Student: The target is the PTS system glucitol/sorbitol-specific EIIA component from Actinomycetes.

Target sequence: MATVLWESEVTGVGADAGDLLEGGVLILFGEPVPDALAEVSVVHRLGGDDAVGASPEIAPGDEVHLAADVFTIDEVGEIANRNLADLGHIVVYVNSPDQALLPGAVKATGSDLAAPSVGDTISFVRP

Starting nanobody, numbered sequentially along the chain: EVQLVESGGGLVQPGGSLRLSCAASGRTKIVLFDGWFRQAPGKGRELVASISTILGRTYYPDSVEGRFTISRDNAKRMVYLQMNSLRAEDTAVYYCAAERVTKGRPILQYWGQGTQVTVSS

Modelled complex:
């Protein structure tokens, strides 16, 4: 039985986020977001006090769901869960096996990243 | 291209102090993360301090909390690690690392070459 660990709704896609997504990098940031970060991020809003996953515990083997696209998490940085909880912020590197893991990031494998639309769901899921 | 260069390593007696510096060069659109890692012989690389650019929030693992302090001087493009009350187990190569967005590049991660810290009587 799959468990949704964290879930949010896309409210914006920064003007420069598309180039990063094409390069396999997704930067998530929850509202409120500084303008400079919004330009490079997929911006989202959690669903208030009843939001799923206010304290996420994402681990290797879990999945990132970006709309209908699914990516398997291979490695989780030491402060990724805290940043996601506190700021809605995480950096996801997709299909980059030679990339070092930095503390606020996860590394994942799947199809190529594509820009989501406003209103799409982003979630972390334990399959 | 972003380059990171560490300095300030050396030999110090137990209980002593050192200050490491990390000079950043190159054009950066935004800084997401600055941090210090260390690697002792035969061990994996471990995080010893980090600072989030957005909130200035710092993180330290238990092994160094209260003894190490990370700080940043944005005007000088410097990141520092103040290490106090040094112990033999702090002996390692210390690396600065950064996660930075640069124009036109999908590569975000940058690492210095390392500076040796040796704590010995």
């Amino acid at each position: 039985m799959a468990t949704v660990l964290w879930e949010s709704e896309v409210t914006g896609v920064g003007a420069d986020a598309g180039d990063l997504l094409e390069g396999g990098v997704l930067i998530l940031f929850g509202e409120p977001v500084p303008d400079a970060l919004a330009e490079v991020s997929v911006v989202h809003r959690l669903g208030g006090d009843d939001a799923v996953g206010a304290s996420p515990e994402i681990a290797p083997g879990d999945e990132v769901h970006l709309a209908a696209d699914v990516f398997t998490i291979d490695e989780v940085g030491e402060i990724a869960n805290r940043n996601l909880a506190d700021l809605g912020h995480i950096v996801v590197y997709v299909n980059s096996p030679d990339q070092a893991l930095l503390p606020g990031a996860v590394k994942a494998t799947g199809s190529d990243l594509a820009a989501p639309s406003v209103g799409d769901t982003i979630s972390f899921v334990r399959p | 291209e972003v380059q990171l260069v560490e300095s300030g390593g050396g030999l110090v007696q137990p209980g002593g102090s050192l200050r490491l510096s990390c000079a950043a060069s190159g054009r950066t659109k935004i800084v997401l993360f600055d941090g210090w890692f260390r690697q002792a012989p035969g061990k994996g690389r471990e995080l010893v301090a980090s600072i989030s650019t957005i909130l200035g929030r710092t993180y330290y693992p238990d092994s160094v909390e209260g003894r190490f302090t990370i700080s940043r001087d944005n005007a000088k493009r410097m990141v520092y690690l103040q290490m106090n009350s040094l112990r033999a187990e702090d002996t390692a190569v210390y690396y600065c690392a950064a996660e930075r967005v640069t124009k036109g590049r999908p590569i975000l991660q940058y690492w210095g070459q390392g500076t040796q810290v040796t704590v010995s009587s």

Tutor: Every structure and outcome here comes from computer prediction, and no binding has been measured.

Student: The first trial pairs I30L in the binder's CDR1 with Y59W in CDR2. What happens?

Tutor: The pair is predicted to bind more weakly. Isoleucine 30 rests against the target's helical A36 and L37, while leucine keeps only L37. Tryptophan 59 adds the target's E78 to the existing I79 contact. Either swap could be responsible, and the starting design remains the parent sequence.

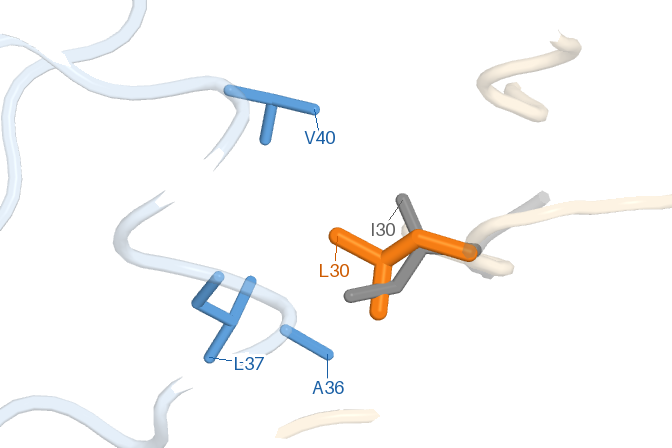
I30L is shown near target A36, L37 and V40, with the old side chain gray, the new one orange and target residues blue. Only one of the repeated predictions is pictured each time, with dashes for its possible hydrogen bonds; a bond that most other predictions lack is treated as absent in the text.

Student: What about S50K and L55A, both in CDR2?

Tutor: Predicted binding is much weaker, with no reliable placement of the binder. Serine 50 only grazes the target's I79, and leucine 55 leans on its L87. A long charged lysine may fit badly, or alanine may give up useful hydrophobic contact.

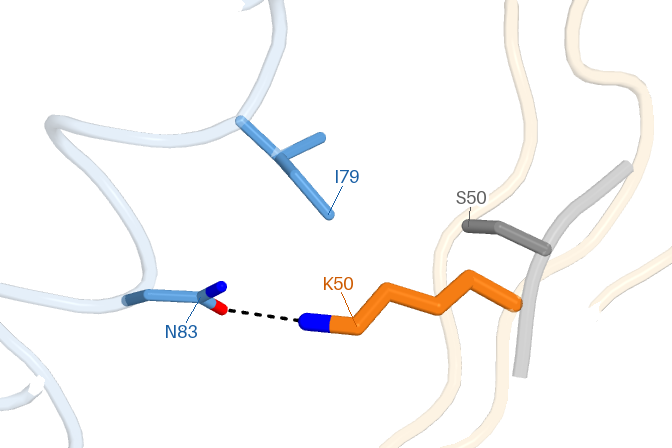
S50K is shown with target I79 and N83.

Student: And I30R with V101I in CDR3?

Tutor: This design is also predicted to bind far more weakly, and its position on the target is uncertain. The original residues meet the target's nonpolar A36, L37 and V40. That seems poor company for arginine's charge, but the two effects cannot be separated.

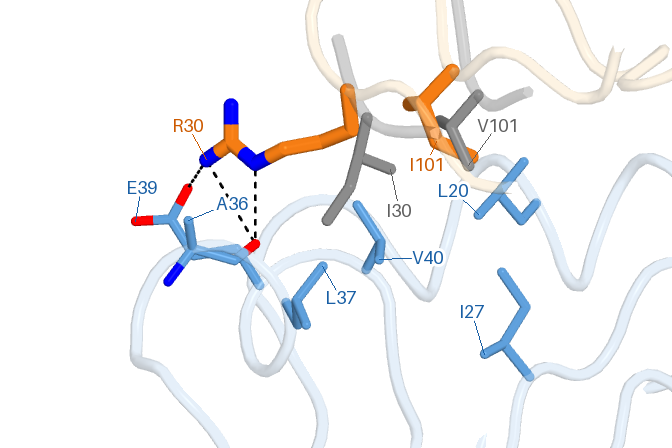
I30R and V101I are shown with target L20, I27, A36, L37, E39 and V40.

Student: How does I30V fare alongside A98T in CDR3?

Tutor: It is predicted to bind much more tightly, and both swaps enter the parent sequence. Valine 30 keeps the target's A36 and L37 and adds V40, while threonine 98, like alanine, just brushes target L102. Binder L32 also gains target I27. A smaller residue at 30 may let CDR1 settle closer, though neither swap can take sole credit.

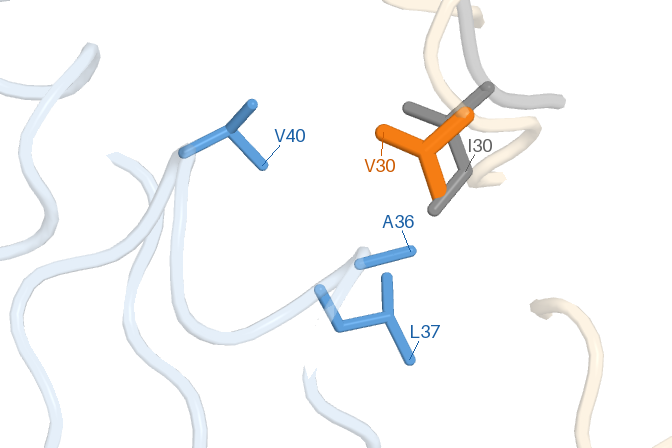
I30V is shown with target A36, L37 and V40.

Student: What does L32F do in CDR1?

Tutor: The model predicts much weaker binding. Phenylalanine keeps leucine's contact with target I27 and adds L37 and H89, but binder V30 loses target V40, and binder K29 stops nestling against target D16. The ring may displace its neighbours despite touching more of the target itself.

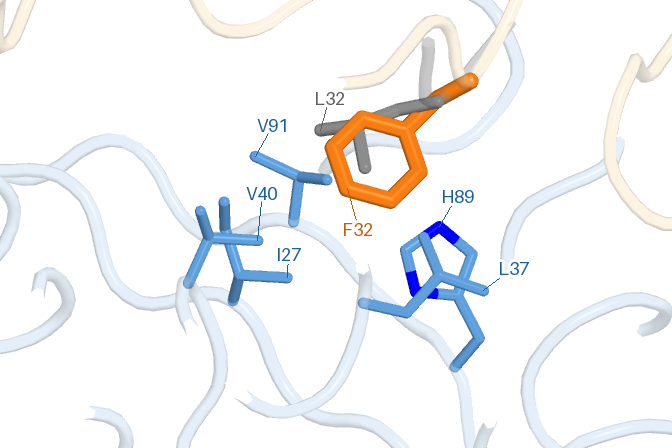
L32F is shown with target I27, L37, V40, H89 and V91.

Student: And K29Y, in the same loop?

Tutor: It is predicted to bind far more weakly. Lysine forms salt bridges with the target's D16 and E39. Tyrosine hydrogen-bonds to both and still touches target V40, but it is neutral, which suggests that this acidic patch prefers a positive charge.

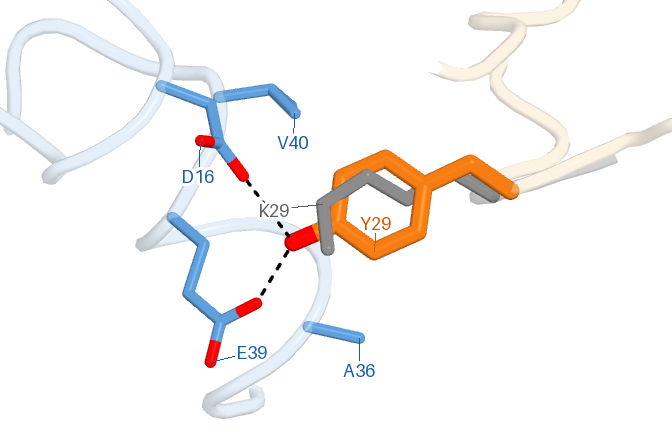
K29Y is shown with target D16, A36, E39 and V40.

Student: What comes of F33V, also in CDR1?

Tutor: Predicted binding is tighter, so V33 joins the parent sequence. Phenylalanine lies against the target's I79 and P103, whereas valine only skims L102. Elsewhere, binder F37, S50 and I54 gain target A100, P103 and F29, respectively, as some other contacts disappear. Removing the ring perhaps lets the surrounding residues sit better.

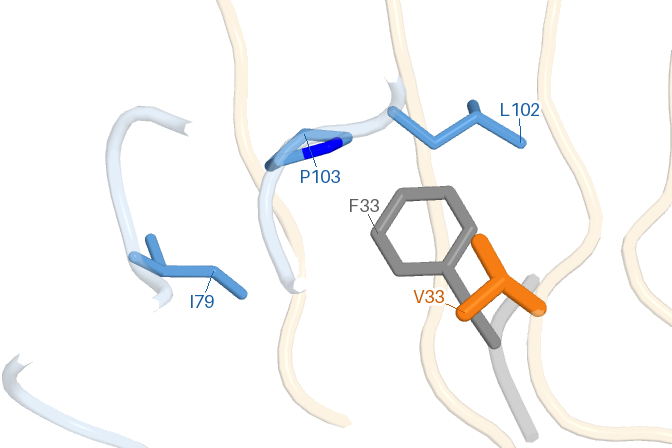
F33V is shown with target I79, L102 and P103.

Student: What about V101I by itself?

Tutor: That swap is predicted to bind much more weakly. Valine touches the target's L20 and V40, and isoleucine trades L20 for I27. Binder L32 loses its own contact with target I27, so the extra carbon may cause crowding in this parent sequence.

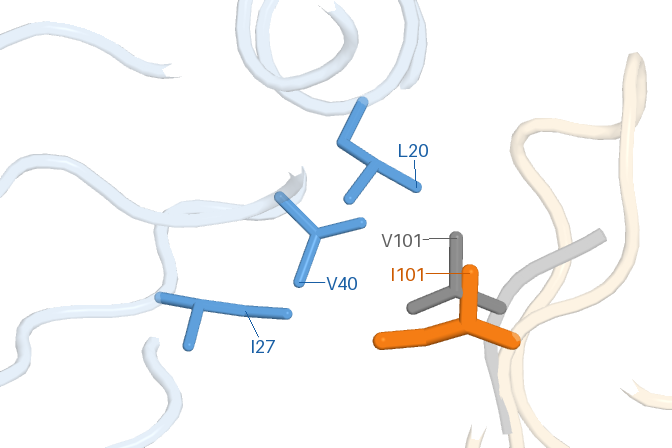
V101I is shown with target L20, I27 and V40.

Student: How do S52E and L55I do together in CDR2?

Tutor: They are predicted to bind more tightly, and the parent sequence takes both. Serine 52 has no lasting contact, but glutamate reaches far enough to hydrogen-bond with target N83. Isoleucine 55 keeps target L87 and adds F29, while binder I54 gains target P34 and A36. Either swap may help, and the gain comes despite binder K29 losing its salt bridge to target E39.

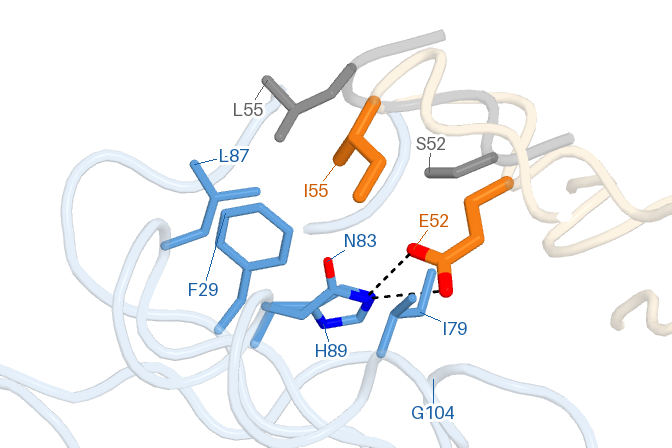
L55I and S52E are shown with target F29, I79, N83, L87, H89 and G104.

Student: What about R57W in CDR2 with E99M in CDR3?

Tutor: Binding is predicted to be far weaker. Although close to the target's positive R82, arginine 57 forms a salt bridge with D86 and a hydrogen bond with N83; tryptophan merely rests against D86. Methionine 99 touches target Y93 and L102 but lacks glutamate's hydrogen bond to Y93. Lost polar pairing at either site could explain the drop.

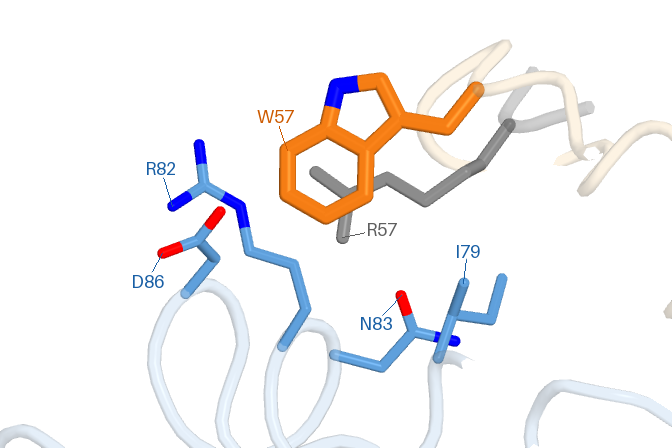
R57W is shown with target I79, R82, N83 and D86.

Student: And V101I combined with L108A, both in CDR3?

Tutor: Predicted binding is about the same, and the parent sequence stays. Isoleucine 101 keeps target V40 but loses L20, and alanine 108 gives up target L20 and V25. Binder P106 and I107 pick up those two residues. The loop may be rearranging to accommodate isoleucine, although the parent sequence has also changed since V101I was tried alone.

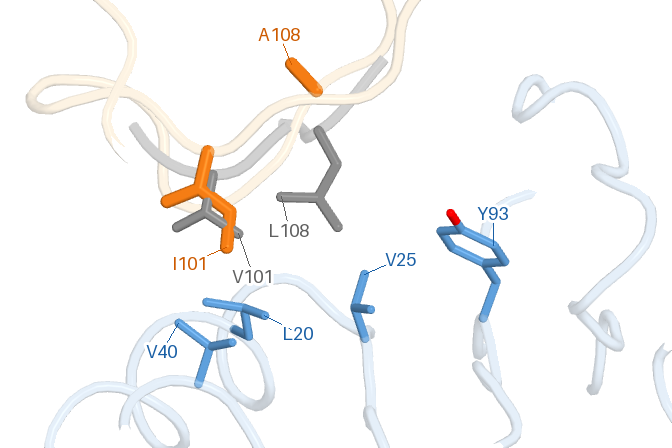
V101I and L108A are shown with target L20, V25, V40 and Y93.

Student: What happens with I55Y and Y59W?

Tutor: The binder is predicted to bind much more weakly, in a shifted position. Tyrosine 55 keeps target L87 but loses F29, and tryptophan 59 keeps target E78 and I79 but loses P103. Binder E52's hydrogen bond to target N83 also goes. One or both larger side chains may be hard to accommodate.

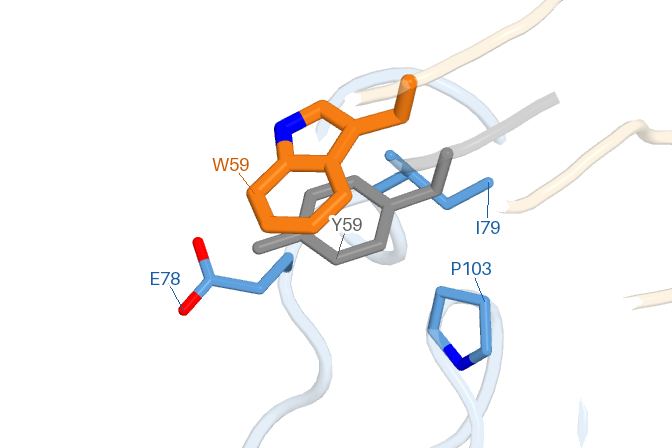
Y59W is shown with target E78, I79 and P103.

Student: How about E99K with L108F?

Tutor: Much weaker binding is predicted. Lysine 99 reverses the charge and hydrogen-bonds to the target's Q99 in place of Y93. Phenylalanine 108 loses target L20 and V25. Alanine gave up those contacts with no net cost in its pairing, so I suspect the charge reversal or the ring's bulk.

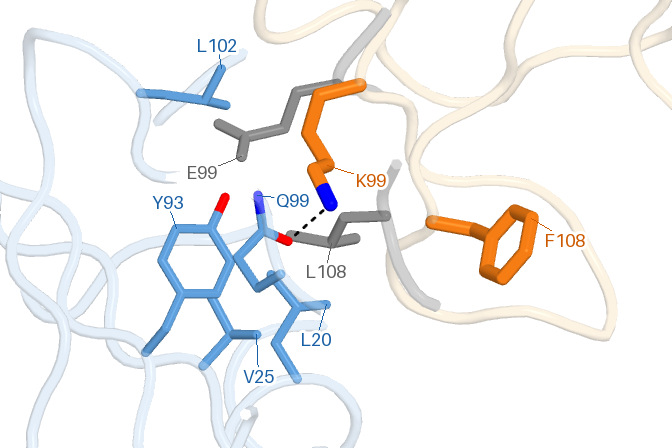
E99K and L108F are shown with target L20, V25, Y93, Q99 and L102.

Student: And E52T with T58W in CDR2?

Tutor: This pair is predicted to bind far more weakly. The shorter threonine 52 loses the hydrogen bond to target N83 and only grazes I79. Position 58 goes from brushing target R82 to having no consistent partner. The missing bond is a plausible cause, but tryptophan may contribute.

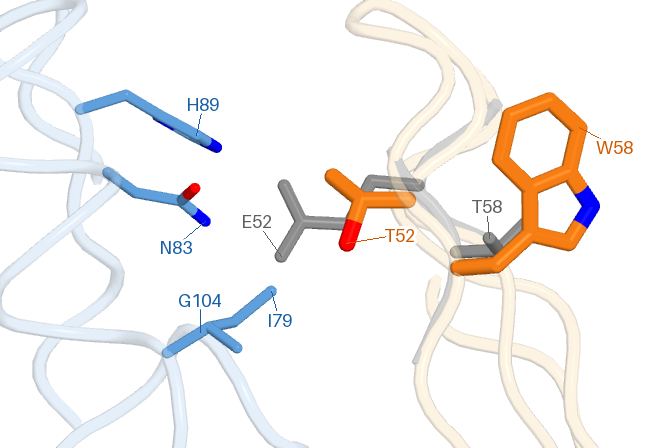
E52T and T58W are shown with target I79, N83, H89 and G104.

Student: What does I55T do alone?

Tutor: It is predicted to bind more weakly. Isoleucine sits against the target's F29 and L87, while threonine hardly reaches L87, and binder I54 loses target P34 and A36. Both side chains are branched, so the smaller size and polar hydroxyl are the likely drawbacks in this hydrophobic spot.

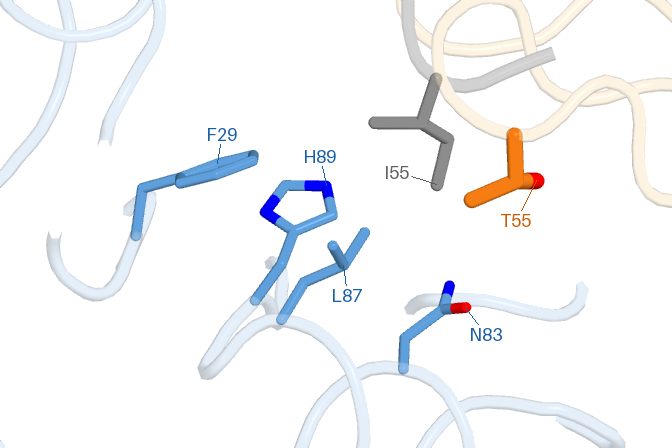
I55T is shown with target F29, N83, L87 and H89.

Student: What about L32I with Y59N?

Tutor: Predicted binding becomes much weaker. Position 32 makes only light contacts either way, with target I27 and L37 before and also H89 and V91 after. Asparagine 59 keeps target I79 but loses E78 and P103, which tyrosine spans. Losing that broad ring may matter, though the swaps are not separated.

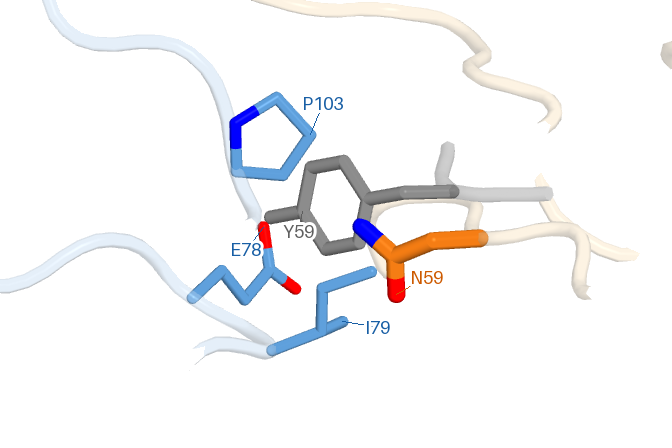
Y59N is shown with target E78, I79 and P103.

Student: And P106F with L108S in CDR3?

Tutor: Little change in binding is predicted, so neither is kept. Position 106 moves from skimming target G23 and V25 to skimming L20, and serine 108 gives up target L20 and V25. Binder R105 gains target D16 and binder E99 hydrogen-bonds to target Q99, which may compensate.

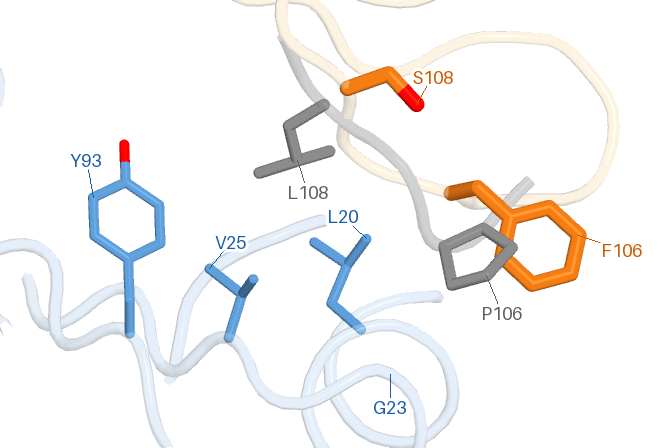
L108S and P106F are shown with target L20, G23, V25 and Y93.

Student: Which design comes out best overall?

Tutor: The one carrying I30V, F33V, S52E, L55I and A98T. It is predicted to bind much more tightly than the starting design, with a confidently modelled interface.

Final sequence: EVQLVESGGGLVQPGGSLRLSCAASGRTKVVLVDGWFRQAPGKGRELVASIETIIGRTYYPDSVEGRFTISRDNAKRMVYLQMNSLRAEDTAVYYCATERVTKGRPILQYWGQGTQVTVSS

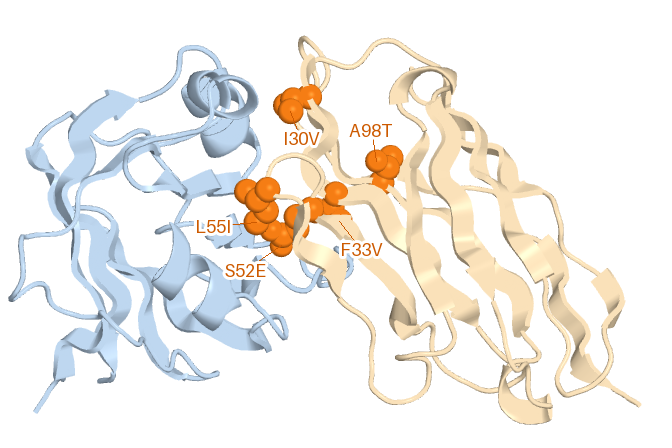
The final complex is shown with the target pale blue, the binder pale orange and side chains that differ from the start as orange spheres.

Student: So what does this target want from a binder?

Tutor: The predictions favor compact hydrophobic side chains supported by well-placed polar ones. Single swaps give the clearest evidence: a positive lysine at binder position 29 facing target D16, leucine over phenylalanine at 32, valine over phenylalanine at 33, and isoleucine over threonine at 55, against target F29 and L87. Valine at 101, against target L20 and V40, is the safer choice, though isoleucine is tolerated alongside L108A.

Paired swaps suggest, less firmly, valine at binder position 30 near target V40, glutamate at 52 for target N83, arginine at 57 for target D86, tyrosine at 59 across target E78, I79 and P103, and glutamate at 99 for target Y93. Binder I54, F37, L47, Q109 and W111 also line the interface but are untested, while 106 and 108 appear more forgiving. The predictions favor avoiding extra bulk in CDR1, polar residues on the hydrophobic patches, and swaps that give up the charge at 29 or the polar bonds at 52, 57 and 99.